# Shaping a nanobody against a Pontibacter DUF4352 protein

The target is a DUF4352 domain-containing protein from Pontibacter. Its site spans strands and loops, combining aromatic residues and glycines with a few charged side chains.

Target sequence: MKTKLTLTCAIAALAALASCGKKDEVAPKPIAVDKTVEFKVFASKDYSKSYQADDEVRIYLSIRRRNKKTLESTVVFDTTFYKKLKELPLESNPITINKKISNVIVEDEWVDIGSGARVGGFGYGGTQPFPEDETVKSIEVEW

Starting nanobody: QVQLQESGGGLVQPGGSLRLSCAASGTLSSILYIGWYRQAPGKERELVASIRKSTIKMYAESVEGRFTISRDNVKNTLYLQMNSLKPEDTAMYYCRDFDSDSWGQGTQVTVSS

The predicted pose of the binder on its target:
């Protein structure tokens, strides 16, 4: 079946395609959506009376858009800040940072969310994709 | 009060894998913060991995990406999956409940060619 391009099909199709090549059709627009990441930073317990009260936690938060074809990334949001453990609020009143990412075209790009918390060399961090079928994603950063 | 017992240590070649287990005598689901330490000969005991609740996993930088901590509250067992083992991972590994400050007896991991 490699010869589907029969003379009749090729000639008629080329003539029809030449006539239809007017470009009157409007190309489908990619669907763009706004997305929001809500970072919530808090302590698992009140560290004010802990021997670790004055230890500093390094908090890293990031959002990147990454092109699915080229794999190139653009930084939307990137911050690093330090808190003494005694200064971290509990989950009931977290440090909240909301970031909107406008006009995400999910067919063309990923949104990568980074977060981490470390005291010295111990802790956690990493990235995760913003789910393509969601518009709001909550990220908890607990120590 | 809580009694902890480690198992799964042994001798393995570099690049190999081991899975450590820590059985808890009480209900593991009531233990909010539990983890693994290791101590190599002549060195201080170091925190390797911890898990709070069932979701917040923390690691030392030297093992992150190679080791995975997990817990099974039905079996009352904490696990440490150790992949891509290196000679530097040779140590006695201990399970610790941070809330009660209870320790297990340890299980030896030896990584040598």

All structures and binding changes here are computed predictions, and none has been checked by experiment. Residues are numbered sequentially along each chain, not by an antibody scheme.

At the start, the binder's CDR2 supplies most contacts, with Met58 against the target's aromatic residues and Lys53 in a salt bridge with target Glu142. From the framework, Leu47 touches target Phe122, Glu61 forms a backbone hydrogen bond with target Gly121, and Glu64 pairs with target Arg118. Each round mutates the current lead, initially this design.

## Round 1: M58F

Binder Met58 rests against target Phe122, Gly123, Tyr124 and Trp143. What happens when it becomes an aromatic residue?

Result: The variant ranks far lower and is dropped. It has no reliably modelled pose. In these surroundings, a rigid ring may fit less readily than flexible methionine.

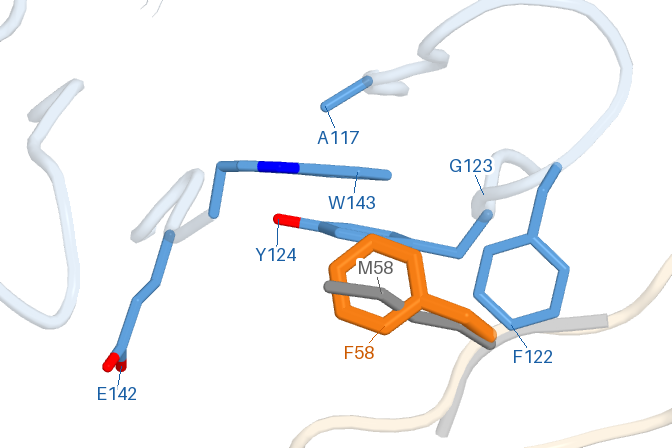
M58F overlaid on the earlier pose, with the old side chain gray, the new one orange, and target residues including Phe122, Tyr124 and Trp143 blue. Throughout, dashed lines are the polar contacts of just the one model drawn; the text counts only contacts that most of the models share.

## Round 2: R52K/I56V/Y59G

In CDR2, Arg52 touches target Ser44, Ile56 touches target Glu142, and Tyr59 shares a backbone hydrogen bond with target Gly123. How do three smaller residues fare?

Result: Predicted binding is much weaker, so the starting design stays. No dependable pose emerges. Lost packing or a looser backbone at glycine could be responsible, but the effects cannot be separated.

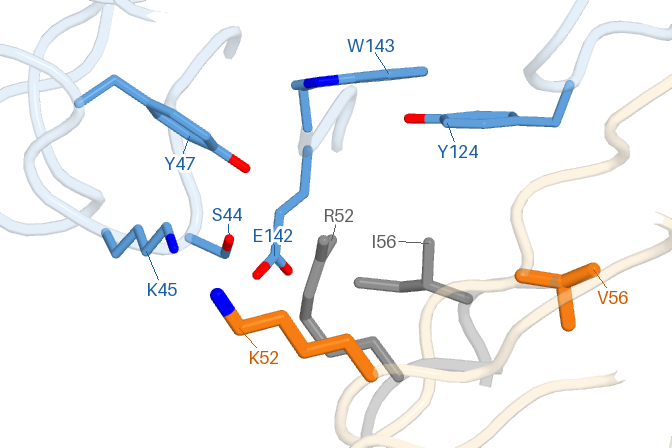
R52K/I56V overlaid on the earlier pose, near target Ser44, Tyr124 and Glu142.

## Round 3: I56L

Binder Ile56 contacts only target Glu142. Does moving the branch in its side chain matter?

Result: The variant comes out ahead in the prediction and becomes the current lead. Leu56 keeps the Glu142 contact and also reaches target Tyr124. Branching farther from the backbone probably brings its methyl groups against that ring.

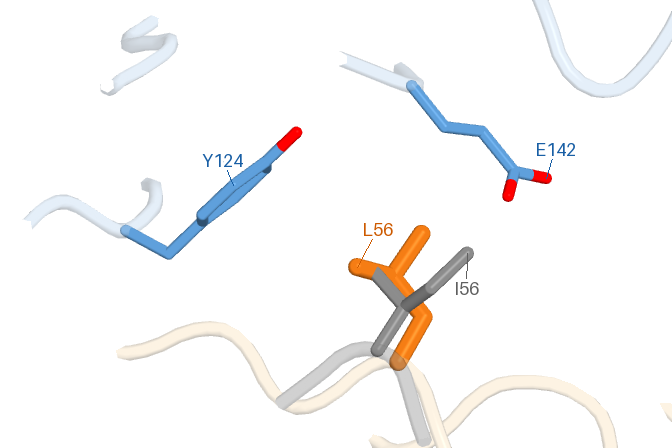
I56L beside target Tyr124 and Glu142.

## Round 4: L56D/M58S/Y59L

Binder Leu56 touches target Tyr124 and Glu142, Met58 covers the aromatic patch, and Tyr59 bonds to target Gly123. What follows from aspartate, serine and leucine here?

Result: The predicted loss is large, and the mutations are discarded. The binder cannot be placed with confidence. Plausibly, the small polar residues give up hydrophobic packing while Asp56 repels target Glu142.

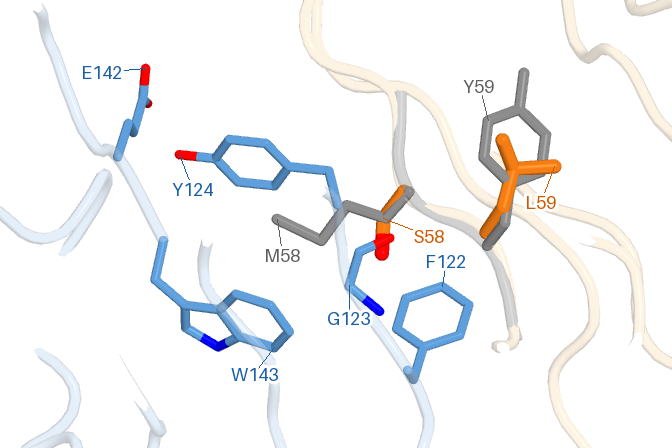
M58S/Y59L overlaid on the earlier pose, near target Phe122, Gly123 and Tyr124.

## Round 5: M58F

Binder Met58 still meets target Phe122, Gly123, Tyr124 and Trp143. How does phenylalanine do with Leu56 nearby?

Result: It scores far below the current lead, which stays. The pose is again uncertain, so Leu56 alone does not appear to accommodate the ring.

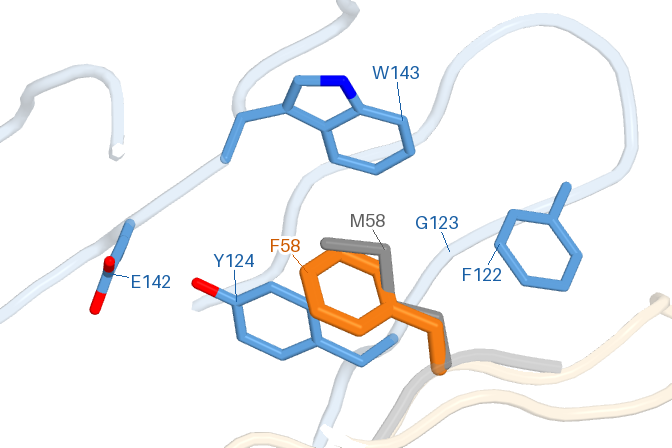
M58F beside target Phe122, Tyr124 and Trp143.

## Round 6: S50K

Ser50 in CDR2 only grazes target Phe122. What does a long, positively charged lysine do here?

Result: The variant ranks lower and is set aside. Lys50 does lie against Phe122, so the contacts do not explain the loss. Its charge may be poorly compensated.

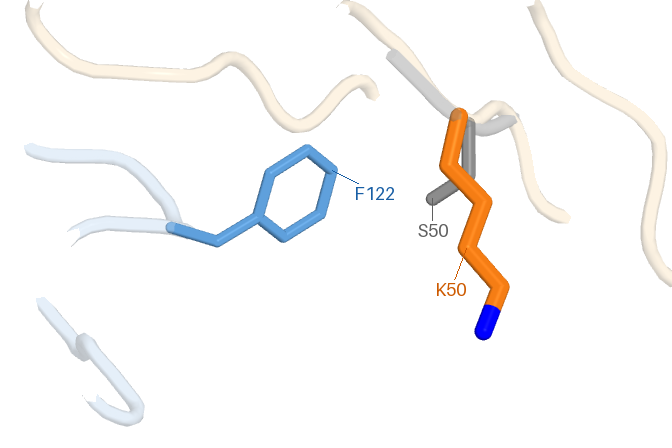
S50K beside target Phe122.

## Round 7: Y33E/S50K/M58F

Tyr33 in CDR1 makes no lasting target contact, while binder Ser50 brushes target Phe122 and Met58 sits on the aromatic patch. How does changing all three compare?

Result: The combination scores above the current lead and replaces it. Lys50 lies against target Phe122, Phe58 keeps methionine's partners, and Glu33 has no consistent target contact.

S50K and M58F each lose alone, so their effects seem to depend on context. Glu33 might balance Lys50's charge within the binder, helping to form a surface that suits Phe58. No single mutation can take the credit.

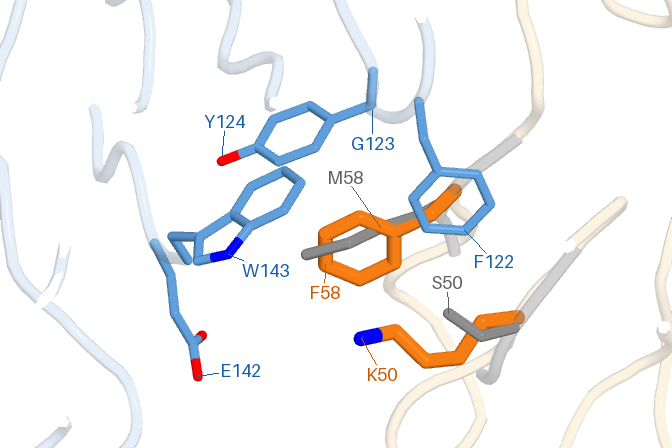
S50K/M58F with target Phe122, Tyr124 and Trp143.

## Round 8: L56I/F58L/Y59L

Binder Leu56 meets target Tyr124 and Glu142, Phe58 covers the aromatic patch, and Tyr59 bonds to target Gly123. What if they become isoleucine and two leucines?

Result: The variant falls far behind in the prediction and is not kept. No trustworthy pose is found. All three residues are hydrophobic, suggesting that shape matters too.

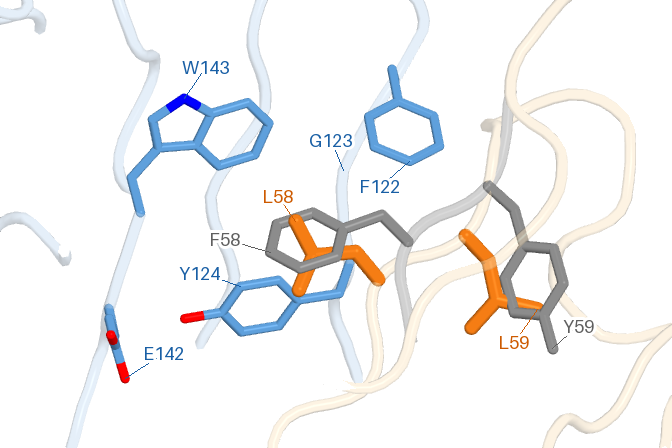
F58L/Y59L near target Phe122, Gly123 and Tyr124.

## Round 9: S29A

Ser29 in CDR1 has no persistent contact with the target. What does removing its hydroxyl do?

Result: Predicted binding is essentially unchanged, and Ser29 stays. Ala29 likewise finds no regular partner, which probably explains the indifference.

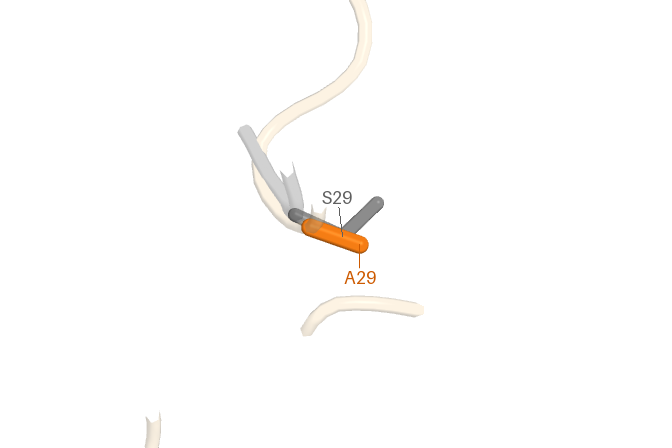
S29A, with no target residue close enough to draw.

## Round 10: Y59L

Binder Tyr59 hydrogen-bonds to target Gly123, backbone to backbone. How does leucine fare as the only mutation?

Result: The two designs rank about level, and the current lead keeps Tyr59. Leu59 makes the same bond, which needs no aromatic ring. This points to L56I, F58L or the combination as the cause of the loss in round 8.

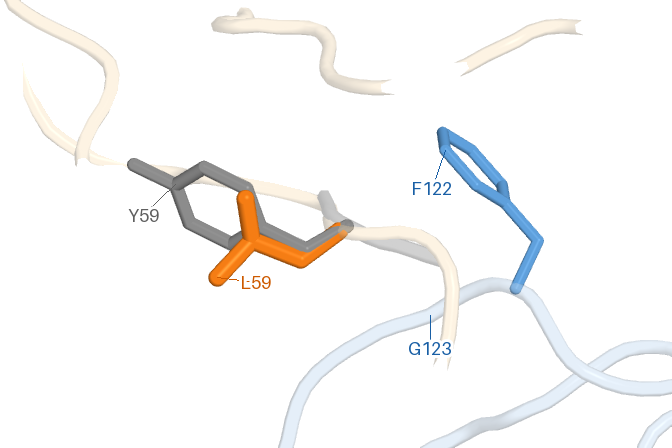
Y59L beside target Phe122 and Gly123.

## Round 11: K50R/R52Q/Y59T

In the current lead, Arg52 touches target Ser44 and also forms a salt bridge with target Glu142. Binder Lys50 rests on target Phe122, and Tyr59 bonds to target Gly123. What comes of arginine at 50, glutamine at 52 and threonine at 59?

Result: This set ranks much lower and is dropped. Its placement is unreliable. Neutral glutamine cannot keep the salt bridge, a possible cause, though the other mutations may contribute.

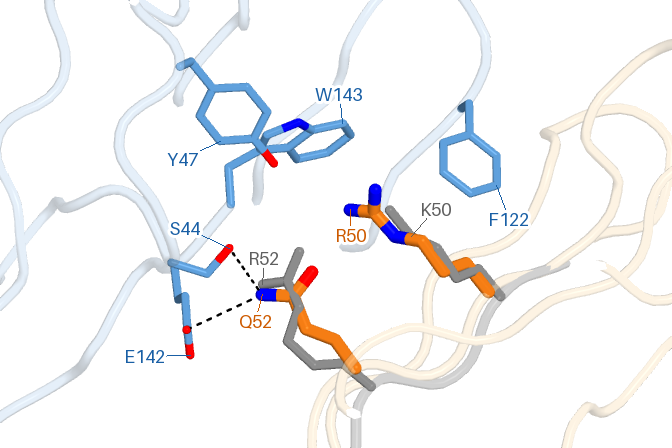
K50R/R52Q with target Ser44, Phe122 and Glu142.

## Round 12: L56F

Binder Leu56 lies against target Tyr124 and Glu142. How does a larger, aromatic side chain compare?

Result: Predicted binding is weaker, so Leu56 remains. Phe56 touches the same residues, leaving the loss unexplained by contacts alone. Leucine's shape may simply fit better.

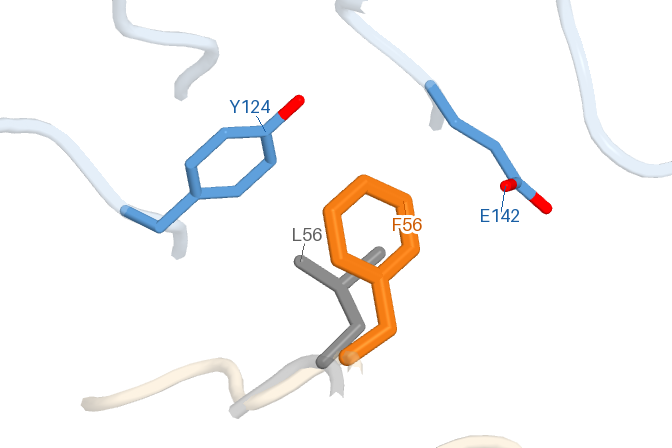
L56F beside target Tyr124 and Glu142.

## Round 13: R52E/F58Y/Y59L

Binder Arg52 contacts target Ser44 and Glu142, Phe58 occupies the aromatic patch, and Tyr59 pairs with target Gly123. What do a reversed charge, an added hydroxyl and a leucine bring?

Result: They bring a large predicted loss, and the current lead stands. No clear pose emerges. Since Y59L is tolerated alone, likelier causes are Glu52 repelling target Glu142 or Tyr58 burying its hydroxyl.

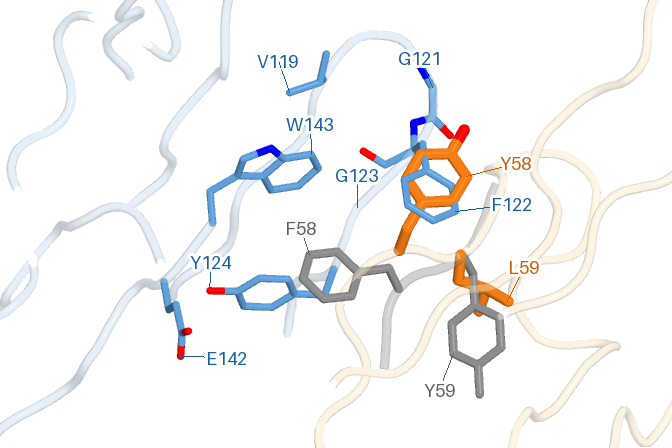
F58Y/Y59L overlaid on the earlier pose, near target Phe122, Tyr124 and Trp143.

## Round 14: R52N/K57W/F58L

Lys57 in CDR2 skims target Gly123 and Tyr124. Binder Arg52 engages target Ser44 and Glu142, and Phe58 covers the aromatic patch. What if position 57 grows while the other two shrink?

Result: The variant scores far below the current lead and is discarded. Its binding geometry is unresolved. Tryptophan apparently cannot offset losing the Arg52 charge and Phe58 ring, and may itself interfere.

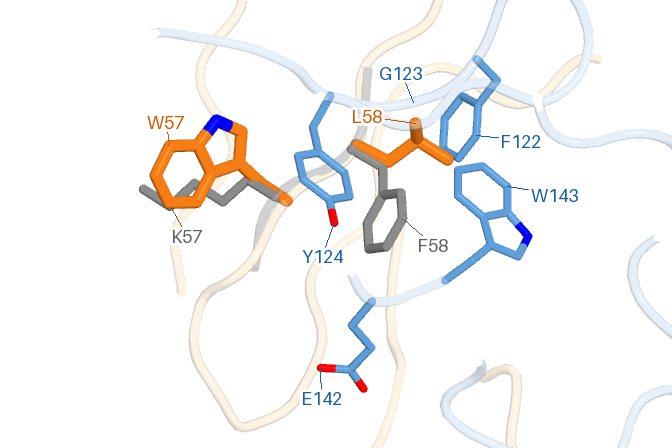
K57W/F58L overlaid on the earlier pose, near target Gly123, Tyr124 and Trp143.

## Round 15: R52Y/L56F/Y59D

Binder Arg52 and Leu56 share target Glu142, also touching target Ser44 and Tyr124 respectively, while Tyr59 bonds to target Gly123. How do two rings and an aspartate perform?

Result: Predicted binding is far weaker, and none is carried forward. The complex has no convincing pose. L56F already loses alone, and removing the salt bridge may add to the cost.

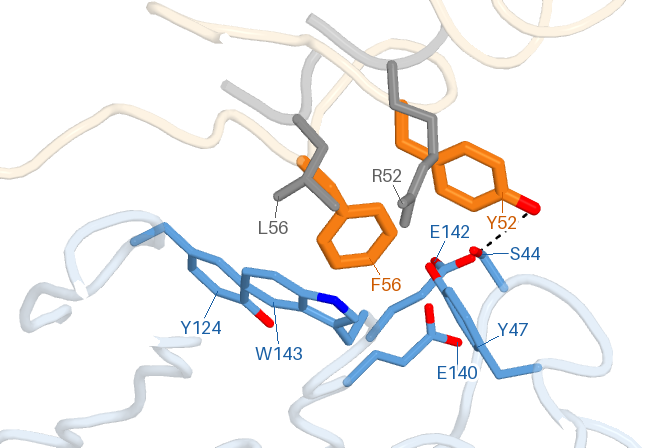
R52Y/L56F with target Ser44, Tyr124 and Glu142.

## Round 16: F58G

Binder Phe58 contacts target Phe122, Gly123, Tyr124 and Trp143. What happens without its side chain?

Result: The variant ranks far lower, so Phe58 stays. Gly58 makes only glancing contact with Phe122, Gly123 and Tyr124 and loses Trp143. Side-chain packing here therefore appears central to the interface.

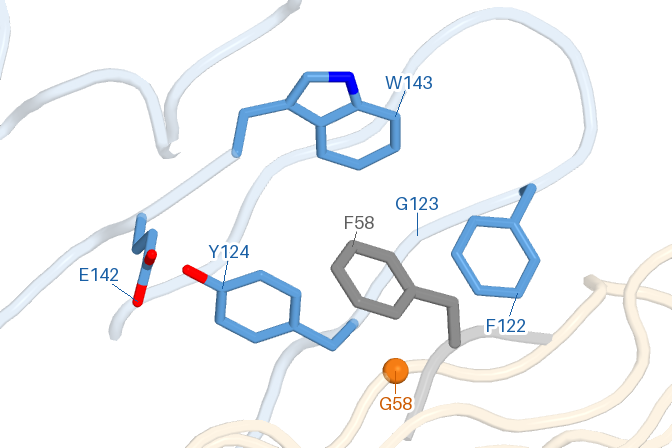
F58G beside target Phe122, Tyr124 and Trp143.

## The final design: Y33E/S50K/I56L/M58F

The best design comes from round 7 and includes I56L from round 3. It ranks far above the start, and its interface is confidently predicted.

Final nanobody: QVQLQESGGGLVQPGGSLRLSCAASGTLSSILEIGWYRQAPGKERELVAKIRKSTLKFYAESVEGRFTISRDNVKNTLYLQMNSLKPEDTAMYYCRDFDSDSWGQGTQVTVSS

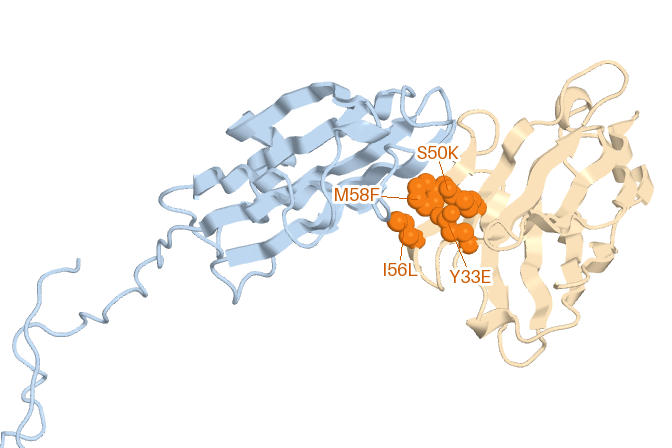
The whole final complex, with the target pale blue, the binder pale orange, and side chains that differ from the start as orange spheres.

## What this target wants from a binder

The predictions favor a substantial hydrophobic side chain at binder position 58, covering target Phe122, Gly123, Tyr124 and Trp143. Methionine serves, while phenylalanine comes out ahead only alongside Glu33 and Lys50, so those three are best kept together. At position 56, leucine is preferred to isoleucine or phenylalanine for packing against target Tyr124 and Glu142.

Binder position 59 supplies a backbone bond to target Gly123 and accepts tyrosine or leucine. Arg52 complements target Glu142, and every variant replacing it ranks far lower, although it is never changed alone. Framework Leu47, Glu61 and Glu64 retain their contacts with target Phe122, Gly121 and Arg118 but are untested.

The predictions argue against stripping the side chain from position 58, placing acidic residues near target Glu142, or replacing several of the CDR2 residues at 52, 56, 58 and 59 at once.